# Editing a nanobody against a bacterial cupin

An arginine on one strand of the target, a cupin from Pseudomonadota, meets five side chains of the starting nanobody. Structures and outcomes here, whether binding rises, falls or holds, all come from computation rather than measurement.

Target sequence: MARKGKDKKPERKVKPTAAIRPAATVIWDEPPAHYGGAFSKLLVRPESCGSKSIDYRISVYQPRAYVAPHKHRIQEQVYHVLEGEGLMELEGKRTVVRKDDVIFIPPGTEHALYNTGMTDIKFVVVTSPADE

Starting nanobody: QVQLQESGGGLVQPGGSLRLSCAASGSISDMMSLGWYRQDPGKGRELVALIFGDLPGSYAGSVKGRFTISRDNAKNTVYLEMSSLKPEDTAVYYCNAMRRLRDGRSRDFWGQGTQVTVSS

Modelled complex:
């Protein structure tokens, strides 16, 4: 079940604990500024495994879904496309991304991702620091 | 506030052709995407053809090579050319347009649907 992020209550951080997490047990969430069926499983975070610096999530965007243009003040991100294709926008420049493309997004870089294909795009998002 | 109205559906024999039209009450040139969906009774809507921005049309595997989506911005009309039609193409076909709002959210506009029936 997907949940929109605008009405979430703050979750408290937990003690860092080594864990093996089956992704199937984690619910789909719809983060802020994500539209059209752009969902994520929030797998490793300060609130789940007690990570200090890492947010690791799996994202799936349905056809036409997207994250709107935005940027992060101090966070860097890596996207790694696992399935499907989409249009990656970096500072306004658009490039098609496909399976096994890796995208590094430094702090302050405006970016967006659109699923312009007919099937889901699935990708990993790693973000550090975990909070901003 | 854009209204969409499909036309061009009907009864056709296997192997036949149809052209669906989707007339919009306003400009389609600024839409983030334009598409055609279809729906069998008791099932969800299936995306069959899509124009996203200025990109070439994209198609579901089941219709690739047989269907062509196009647009005429001057007439505010979206088309679906269907050829080599098969019984499994029988469905209600819906036109869709999606606009990105100023705040980044999207809004979908849907037509009422037009029936396509492929039967001998």
């Amino acid at each position: 079940m997907a949940r929109k992020g605008k009405d979430k209550k703050p979750e408290r951080k937990v003690k860092p604990t080594a864990a093996i997490r089956p992704a199937a047990t984690v619910i789909w969430d719809e983060p802020p500024a994500h539209y059209g069926g752009a969902f994520s499983k929030l797998l490793v975070r300060p609130e789940s495994c007690g990570s200090k610096s890492i947010d690791y999530r799996i994202s799936v965007y349905q056809p036409r879904a997207y994250v709107a243009p935005h940027k992060h003040r101090i966070q860097e991100q890596v996207y790694h496309v696992l399935e499907g294709e989409g249009l990656m926008e970096l500072e306004g420049k658009r490039t098609v991304v496909r399976k096994d493309d890796v995208i590094f997004i430094p702090p302050g870089t405006e970016h967006a991702l659109y699923n312009t294909g007919m099937t889901d795009i699935k990708f990993v998002v790693v973000t550090s620091p975990a909070d901003e | 506030q854009v209204q969409l109205q499909e036309s061009g559906g009907g009864l056709v024999q296997p192997g036949g052709s149809l052209r669906l039209s989707c007339a919009a009450s306003g400009s389609i040139s600024d839409m983030m995407s334009l598409g055609w969906y279809r729906q069998d009774p008791g099932k969800g809507r299936e995306l069959v053809a899509l124009i996203f921005g200025d990109l070439p049309g994209s198609y579901a595997g089941s219709v690739k090579g047989r269907f062509t989506i196009s647009r005429d911005n001057a007439k505010n009309t979206v088309y679906l050319e269907m050829s080599s039609l098969k019984p499994e193409d029988t469905a209600v076909y819906y036109c869709n347009a999606m606009r990105r709002l100023r705040d980044g959210r999207s809004r979908d506009f849907w037509g009422q649907g037009t029936q396509v029936t492929v039967s001998s």

Numbering is sequential along each chain, with no antibody scheme. The arginine is target Arg64. It forms a salt bridge with binder Asp108, hydrogen-bonds to binder Tyr37 and Asn96, and lies against binder Leu50 and Met98. Edited residues always belong to the binder. Each design is built on and compared with the current lead, initially the starting nanobody, and only a predicted gain is carried forward.

## 1. Arginine in place of Gly104

Arginine at this CDR3 position gives a large predicted loss. Glycine makes a backbone hydrogen bond to target Tyr66. Arginine keeps it, adds hydrogen bonds to target Tyr35 and the Pro69 backbone, and rests against Tyr35 and Ala68. These extra contacts do not explain the loss, though the loop may need glycine's flexibility.

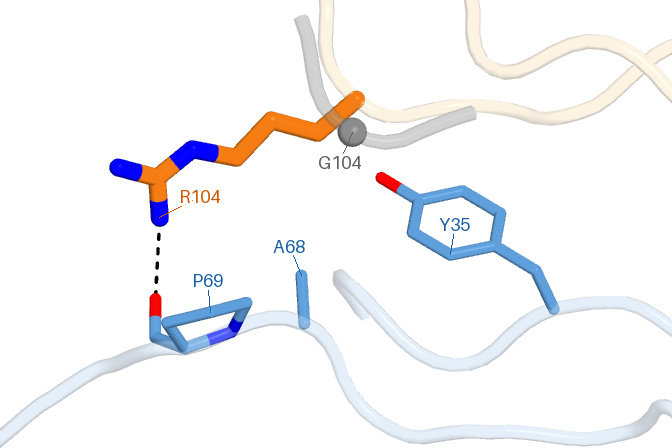
Arginine in place of Gly104 near target Tyr35, Ala68 and Pro69, with the old residue gray, the new one orange and the target's residues blue. Here and below, any dashes link polar atoms that lie close in one sampled model; the text goes by what most predictions agree on, which may be fewer bonds.

## 2. Tyrosine in place of Leu55

With tyrosine here in CDR2, the design is a poorer predicted binder. Leucine touches target Thr116, whereas tyrosine meets target Leu87 instead. The larger ring may fit less well beside the threonine.

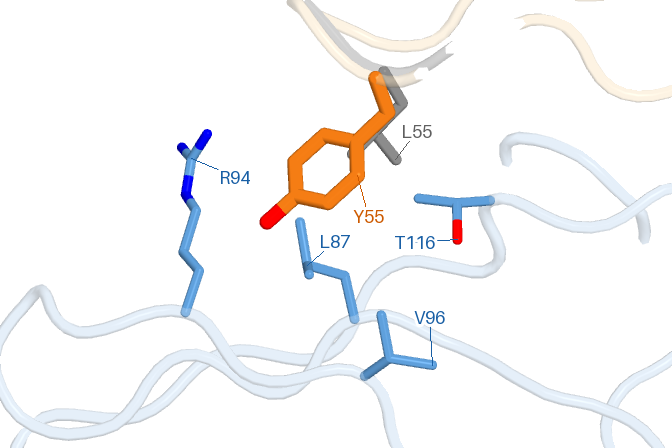
Tyrosine in place of Leu55, with target Leu87, Arg94, Val96 and Thr116.

## 3. Phenylalanine in place of Ser106

This CDR3 edit leaves predicted binding about the same. Serine touches target Tyr66 and makes a backbone hydrogen bond to it. Phenylalanine spreads across target Tyr35, Gly36 and Tyr66 and loses the bond, but binder Arg105 gains one to Tyr66, perhaps compensating.

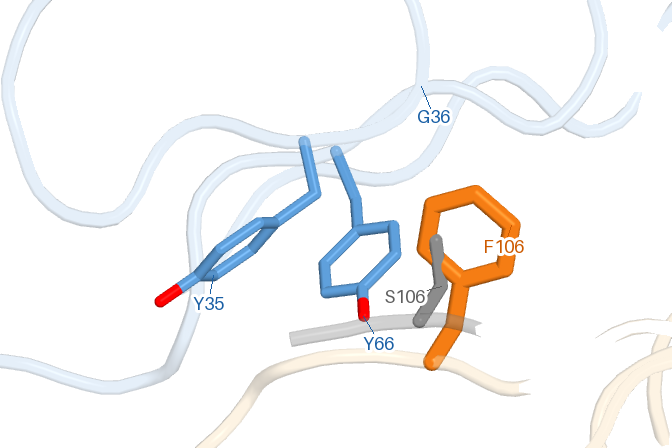
Phenylalanine in place of Ser106, with target Tyr35, Gly36 and Tyr66.

## 4. Proline in place of Leu50

Proline in CDR2 is predicted to impair binding severely. Leucine lies against target Arg64, and the variant has no reliable bound arrangement. Proline is shorter and lacks a backbone NH, so it could both uncover the arginine and distort the binder.

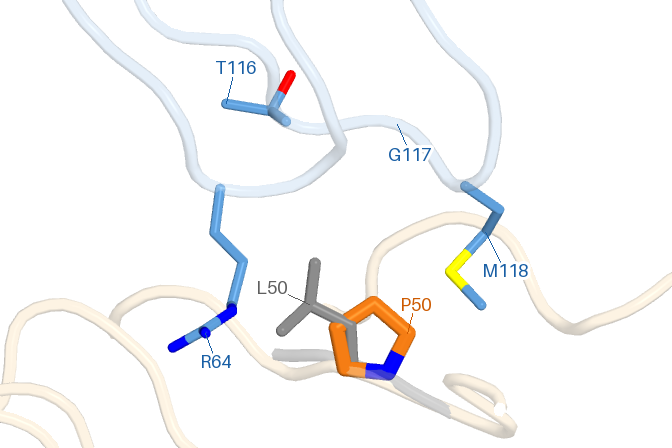
Proline in place of Leu50, laid onto the earlier design's pose, with target Arg64, Thr116, Gly117 and Met118.

## 5. Leucine in place of Tyr59

The predicted effect of this CDR2 edit is neutral. Either side chain only grazes target Met118, so the position probably contributes little.

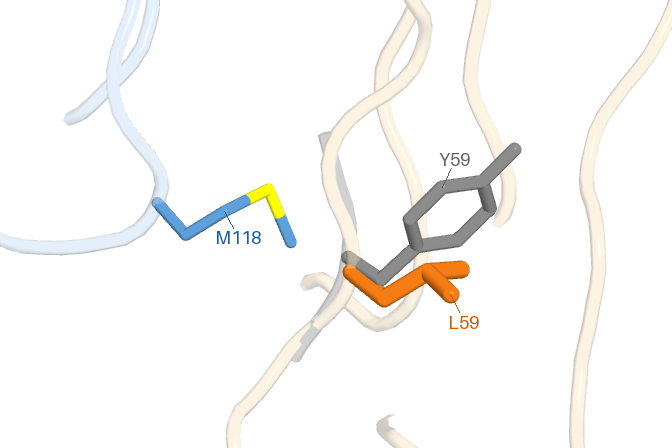
Leucine in place of Tyr59, with target Met118.

## 6. Glutamate in place of Arg105

Reversing this CDR3 charge is computed to be unfavorable. Both residues lean on target Tyr35, so the contacts alone give no reason. Arginine's flat, positive end may suit the aromatic ring better than a carboxylate does.

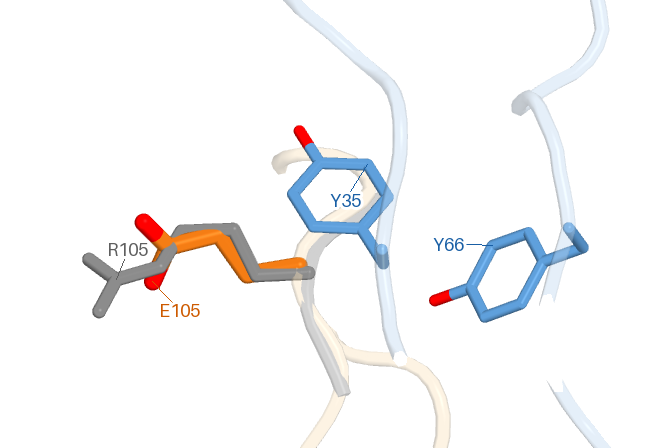
Glutamate in place of Arg105, with target Tyr35 and Tyr66.

## 7. Tryptophan in place of Met98

Tryptophan here in CDR3 makes a much poorer predicted binder. Methionine lies along target Arg64, while the variant cannot be placed on the target with confidence. A rigid double ring probably crowds a space that a flexible chain can fill.

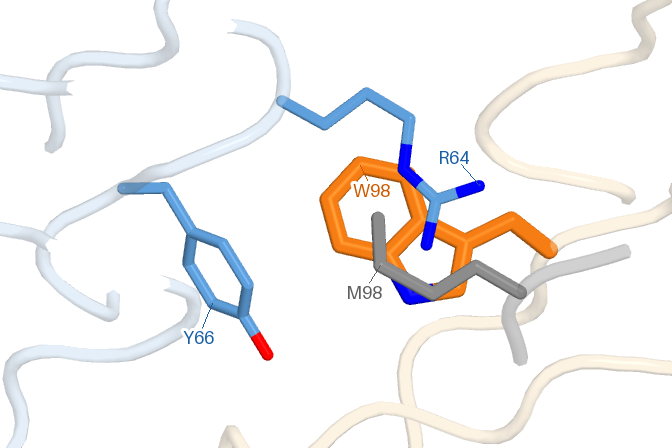
Tryptophan in place of Met98, with target Arg64 and Tyr66.

## 8. Isoleucine in place of Ser106

Isoleucine brings a predicted loss. It still touches target Tyr66 but gives up serine's backbone hydrogen bond, while binder Asp103 gains one to target Tyr35. Unlike in the phenylalanine design, no neighbor supplies a replacement bond to Tyr66, which may account for the difference.

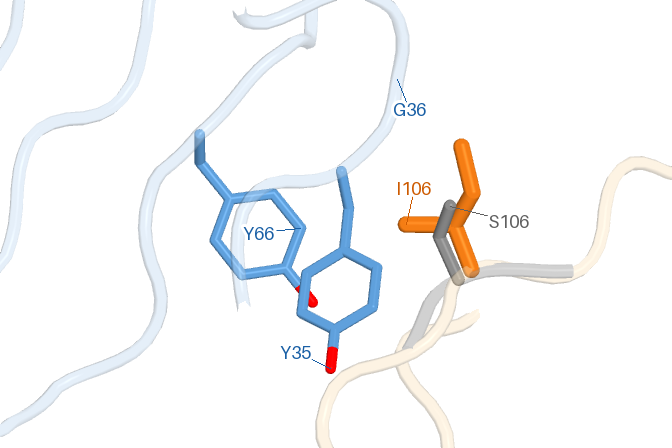
Isoleucine in place of Ser106, with target Tyr35, Gly36 and Tyr66.

## 9. Leucine in place of Arg105

The predicted effect of leucine is strongly negative. Arginine rests on target Tyr35, but the variant yields no dependable model of the complex. With glutamate also unfavorable, the position seems to prefer arginine's length or positive charge.

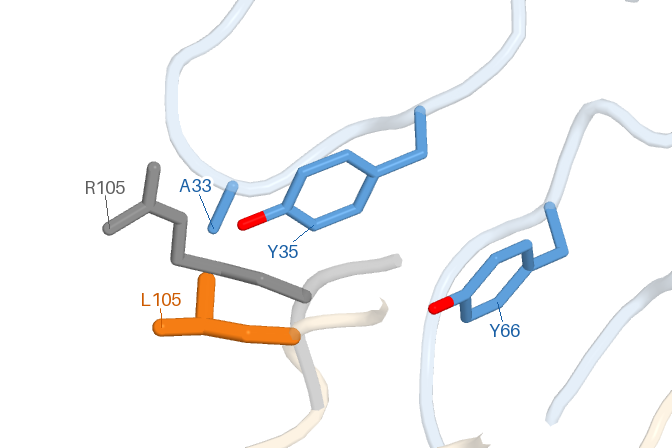
Leucine in place of Arg105, with target Ala33, Tyr35 and Tyr66.

## 10. Serine in place of Met32 and histidine in place of Tyr59

Together these edits give a large predicted loss, and the binder's placement becomes uncertain. In the current lead, Met32 of CDR1 touches target Tyr66 and Tyr114, while binder Tyr59 hardly reaches the target. Losing methionine's nonpolar bulk is a plausible cause, but neither edit is tested alone.

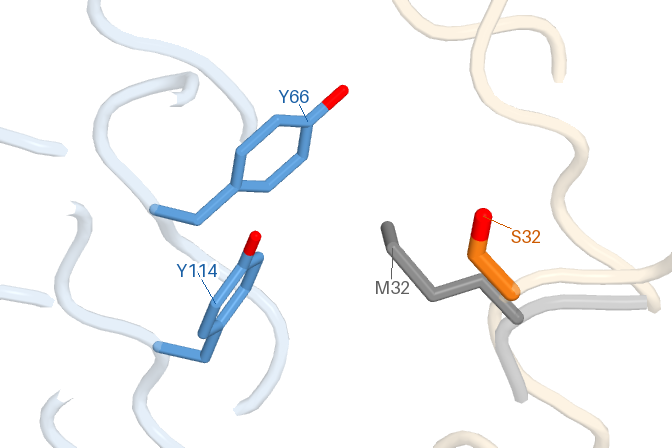
Serine in place of Met32, with target Tyr66 and Tyr114.

## 11. Serine in place of Asn96 and leucine in place of Gly104

This CDR3 pair is computed to be highly unfavorable, with no trustworthy binding geometry. Originally, Asn96 hydrogen-bonds to target Arg64 and Gly104 to target Tyr66. Serine may fall short of the arginine and leucine may constrain the loop, but their effects cannot be separated.

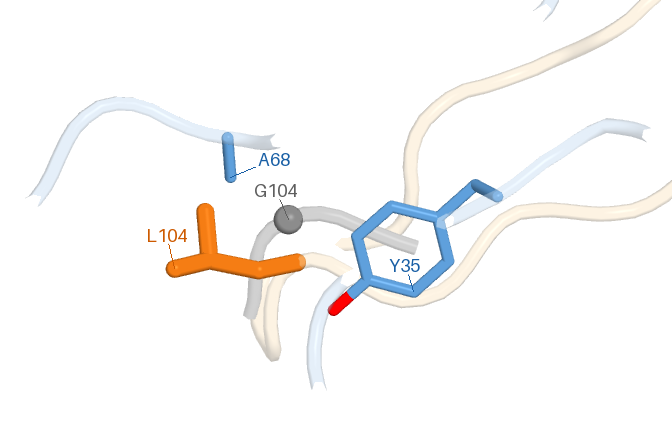
Leucine in place of Gly104, with target Tyr35 and Ala68.

## 12. Leucine in place of Met32

Predicted binding is essentially unchanged with leucine. Like methionine, it contacts target Tyr66 and Tyr114, suggesting that these rings accept another nonpolar chain of similar size.

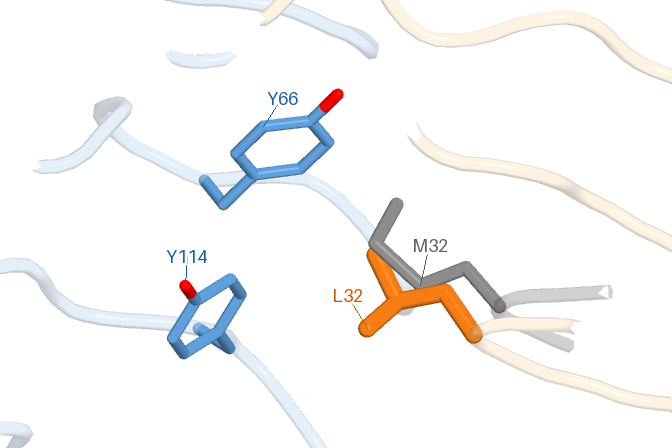
Leucine in place of Met32, with target Tyr66 and Tyr114.

## 13. Histidine in place of Asn96

Histidine alone is predicted to impair binding greatly. Asparagine hydrogen-bonds to target Arg64, and the variant settles into no convincing complex. The ring may be unable to match the amide's reach and angle in this crowded spot.

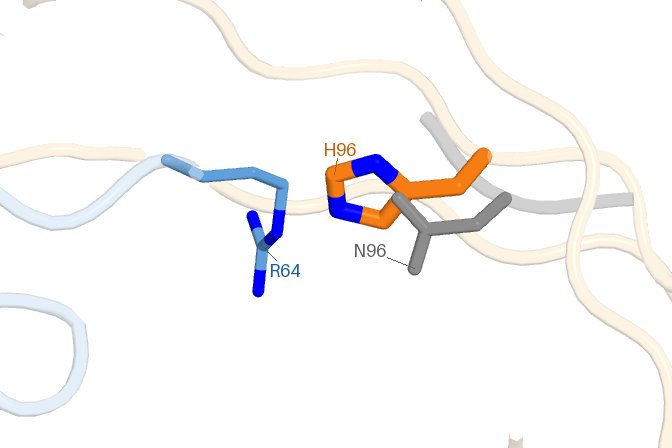
Histidine in place of Asn96, with target Arg64.

## 14. Lysine in place of Ser58

Lysine in CDR2 makes a better predicted binder. Serine touches only target Met118. Lysine keeps that contact and forms a salt bridge with target Glu85, and binder Leu50 now also reaches Met118. The long chain appears to suit a nonpolar patch with an acid just beyond it. This design becomes the current lead.

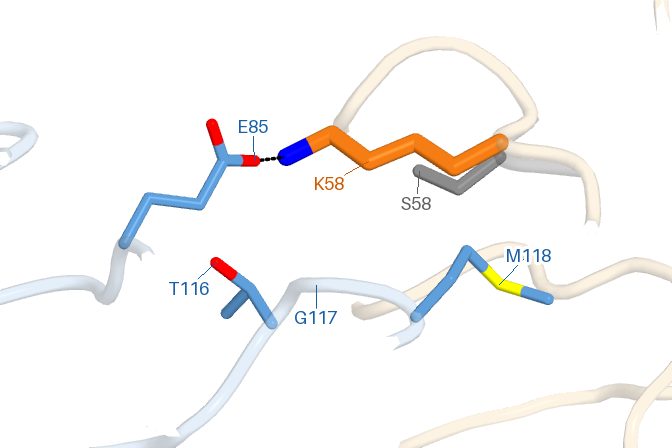
Lysine in place of Ser58, with target Glu85, Thr116, Gly117 and Met118.

## 15. Threonine in place of Gly104

Against the new lead, threonine gives a predicted loss. It touches target Ala68, but the backbone hydrogen bonds from binder positions 104 and 106 to target Tyr66 both disappear. Binder Arg100 is no longer close to the like charge of target Arg94, yet any relief seems outweighed by the disturbed loop.

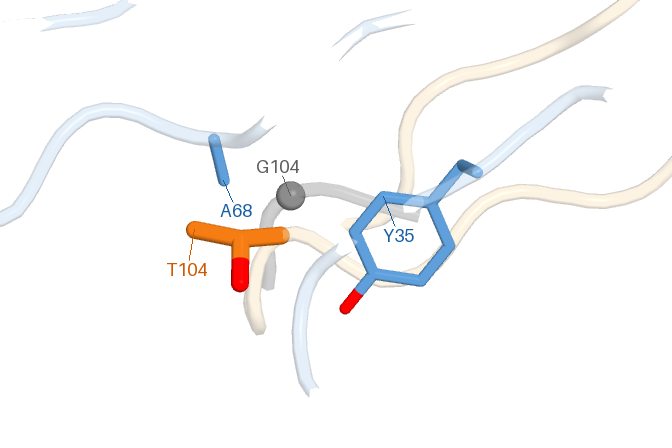
Threonine in place of Gly104, with target Tyr35 and Ala68.

## 16. Valine in place of Phe52 and tryptophan in place of Gly104

The predicted effect of the pair is negative. In CDR2, valine keeps phenylalanine's contact with target Thr116 but loses target Tyr114. Tryptophan retains the backbone bond to target Tyr66 and adds contacts with Ala68 and Pro69. Binder Leu50 leaves target Arg64, while binder Arg100 loses both its hydrogen bond to Tyr114 and its closeness to target Arg94. Thinner coverage of Tyr114 may matter, though either edit could be responsible.

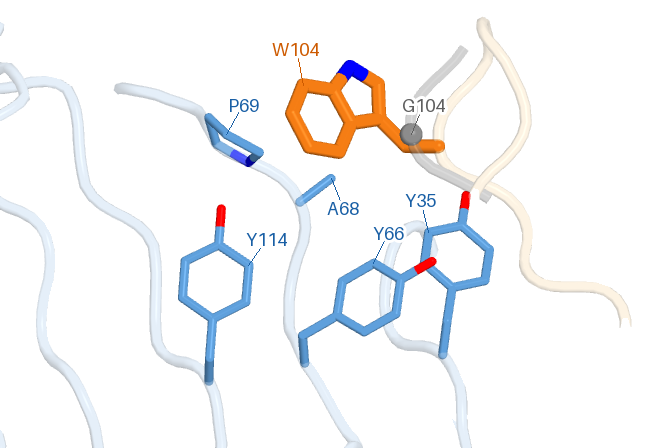
Tryptophan in place of Gly104, with target Tyr35, Tyr66, Ala68, Pro69 and Tyr114.

## 17. Isoleucine in place of both Met32 and Ser106

This design is a far poorer predicted binder, with no well-defined position on the target. Both original residues touch target Tyr66, and Met32 also meets target Tyr114. Isoleucine at 106 was already unfavorable in the starting nanobody, and a second rigid, branched side chain beside Tyr66 may compound the problem.

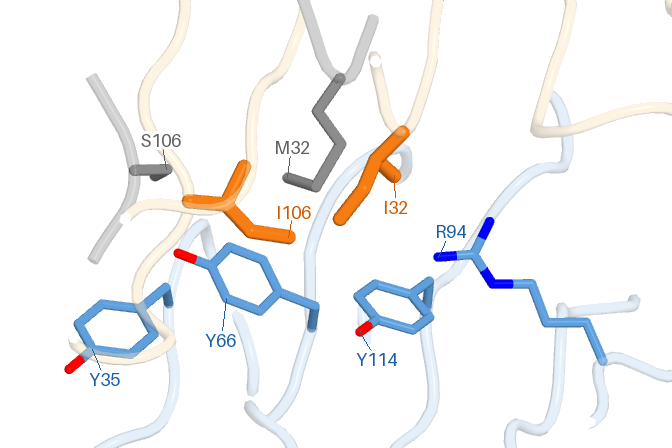
Isoleucine in place of Ser106 and Met32, with target Tyr35, Tyr66, Arg94 and Tyr114.

## 18. Phenylalanine in place of both Ser33 and Gly53

The two rings together bring a predicted gain. In CDR1, Ser33 only brushes target Arg64, whereas Phe33 lies against Arg64 and Thr116. In CDR2, Gly53 has no consistent contact, whereas Phe53 meets target Arg94. Binder Phe52 adds contacts with target Leu87 and Arg94, while binder Leu50 loses Met118 and Leu55 loses Thr116. Aromatic rings pair well with arginine's flat, charged end, which may explain the gain, but neither edit can be credited alone. Both are kept.

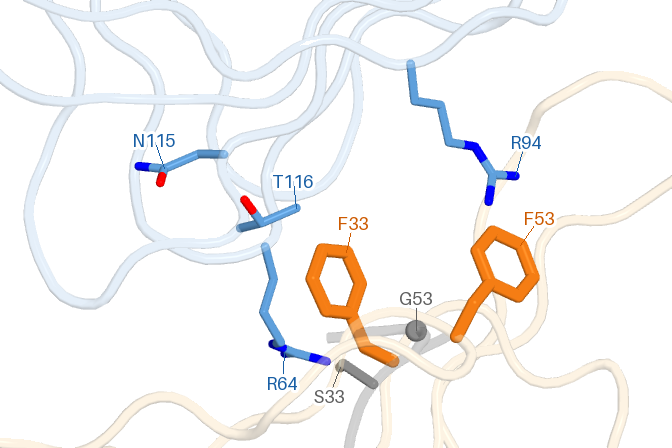
Phenylalanine in place of Ser33 and Gly53, with target Arg64, Arg94, Asn115 and Thr116.

## The final design

The best design carries Phe33, Phe53 and Lys58. It is a better predicted binder than the starting nanobody, and its interface is modelled with confidence.

Final sequence: QVQLQESGGGLVQPGGSLRLSCAASGSISDMMFLGWYRQDPGKGRELVALIFFDLPGKYAGSVKGRFTISRDNAKNTVYLEMSSLKPEDTAVYYCNAMRRLRDGRSRDFWGQGTQVTVSS

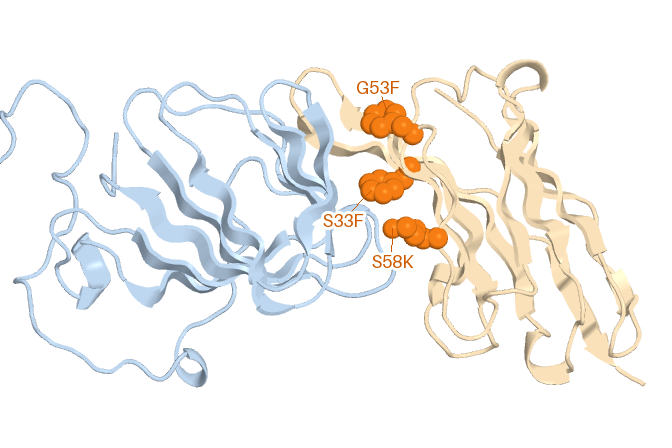
The whole final complex, with the target pale blue, the binder pale orange and side chains that differ from the start as orange spheres.

## What this target wants

The predictions favor enclosing target Arg64 with both polar and nonpolar partners: binder Asp108 for charge, Tyr37 and Asn96 for hydrogen bonds, and Leu50 and Met98 alongside. They also favor aromatic rings at binder positions 33 and 53, tested only together, against target Arg64 and Arg94, and lysine at 58 to reach target Glu85 past Met118.

Target Tyr66 and Tyr114 suit methionine or leucine at binder position 32, with binder Phe52 and Arg100 also meeting Tyr114. The predictions favor keeping CDR3's backbone hydrogen bonds to Tyr66, glycine at 104, and arginine at 105 against target Tyr35. Position 106 accepts serine or phenylalanine, and 59 tolerates leucine.

They disfavor proline at 50, histidine at 96 and tryptophan at 98, all beside target Arg64, as well as tyrosine at 55, glutamate or leucine at 105 and isoleucine at 106. Every design that replaces Gly104 is a poorer predicted binder, even when it adds contacts.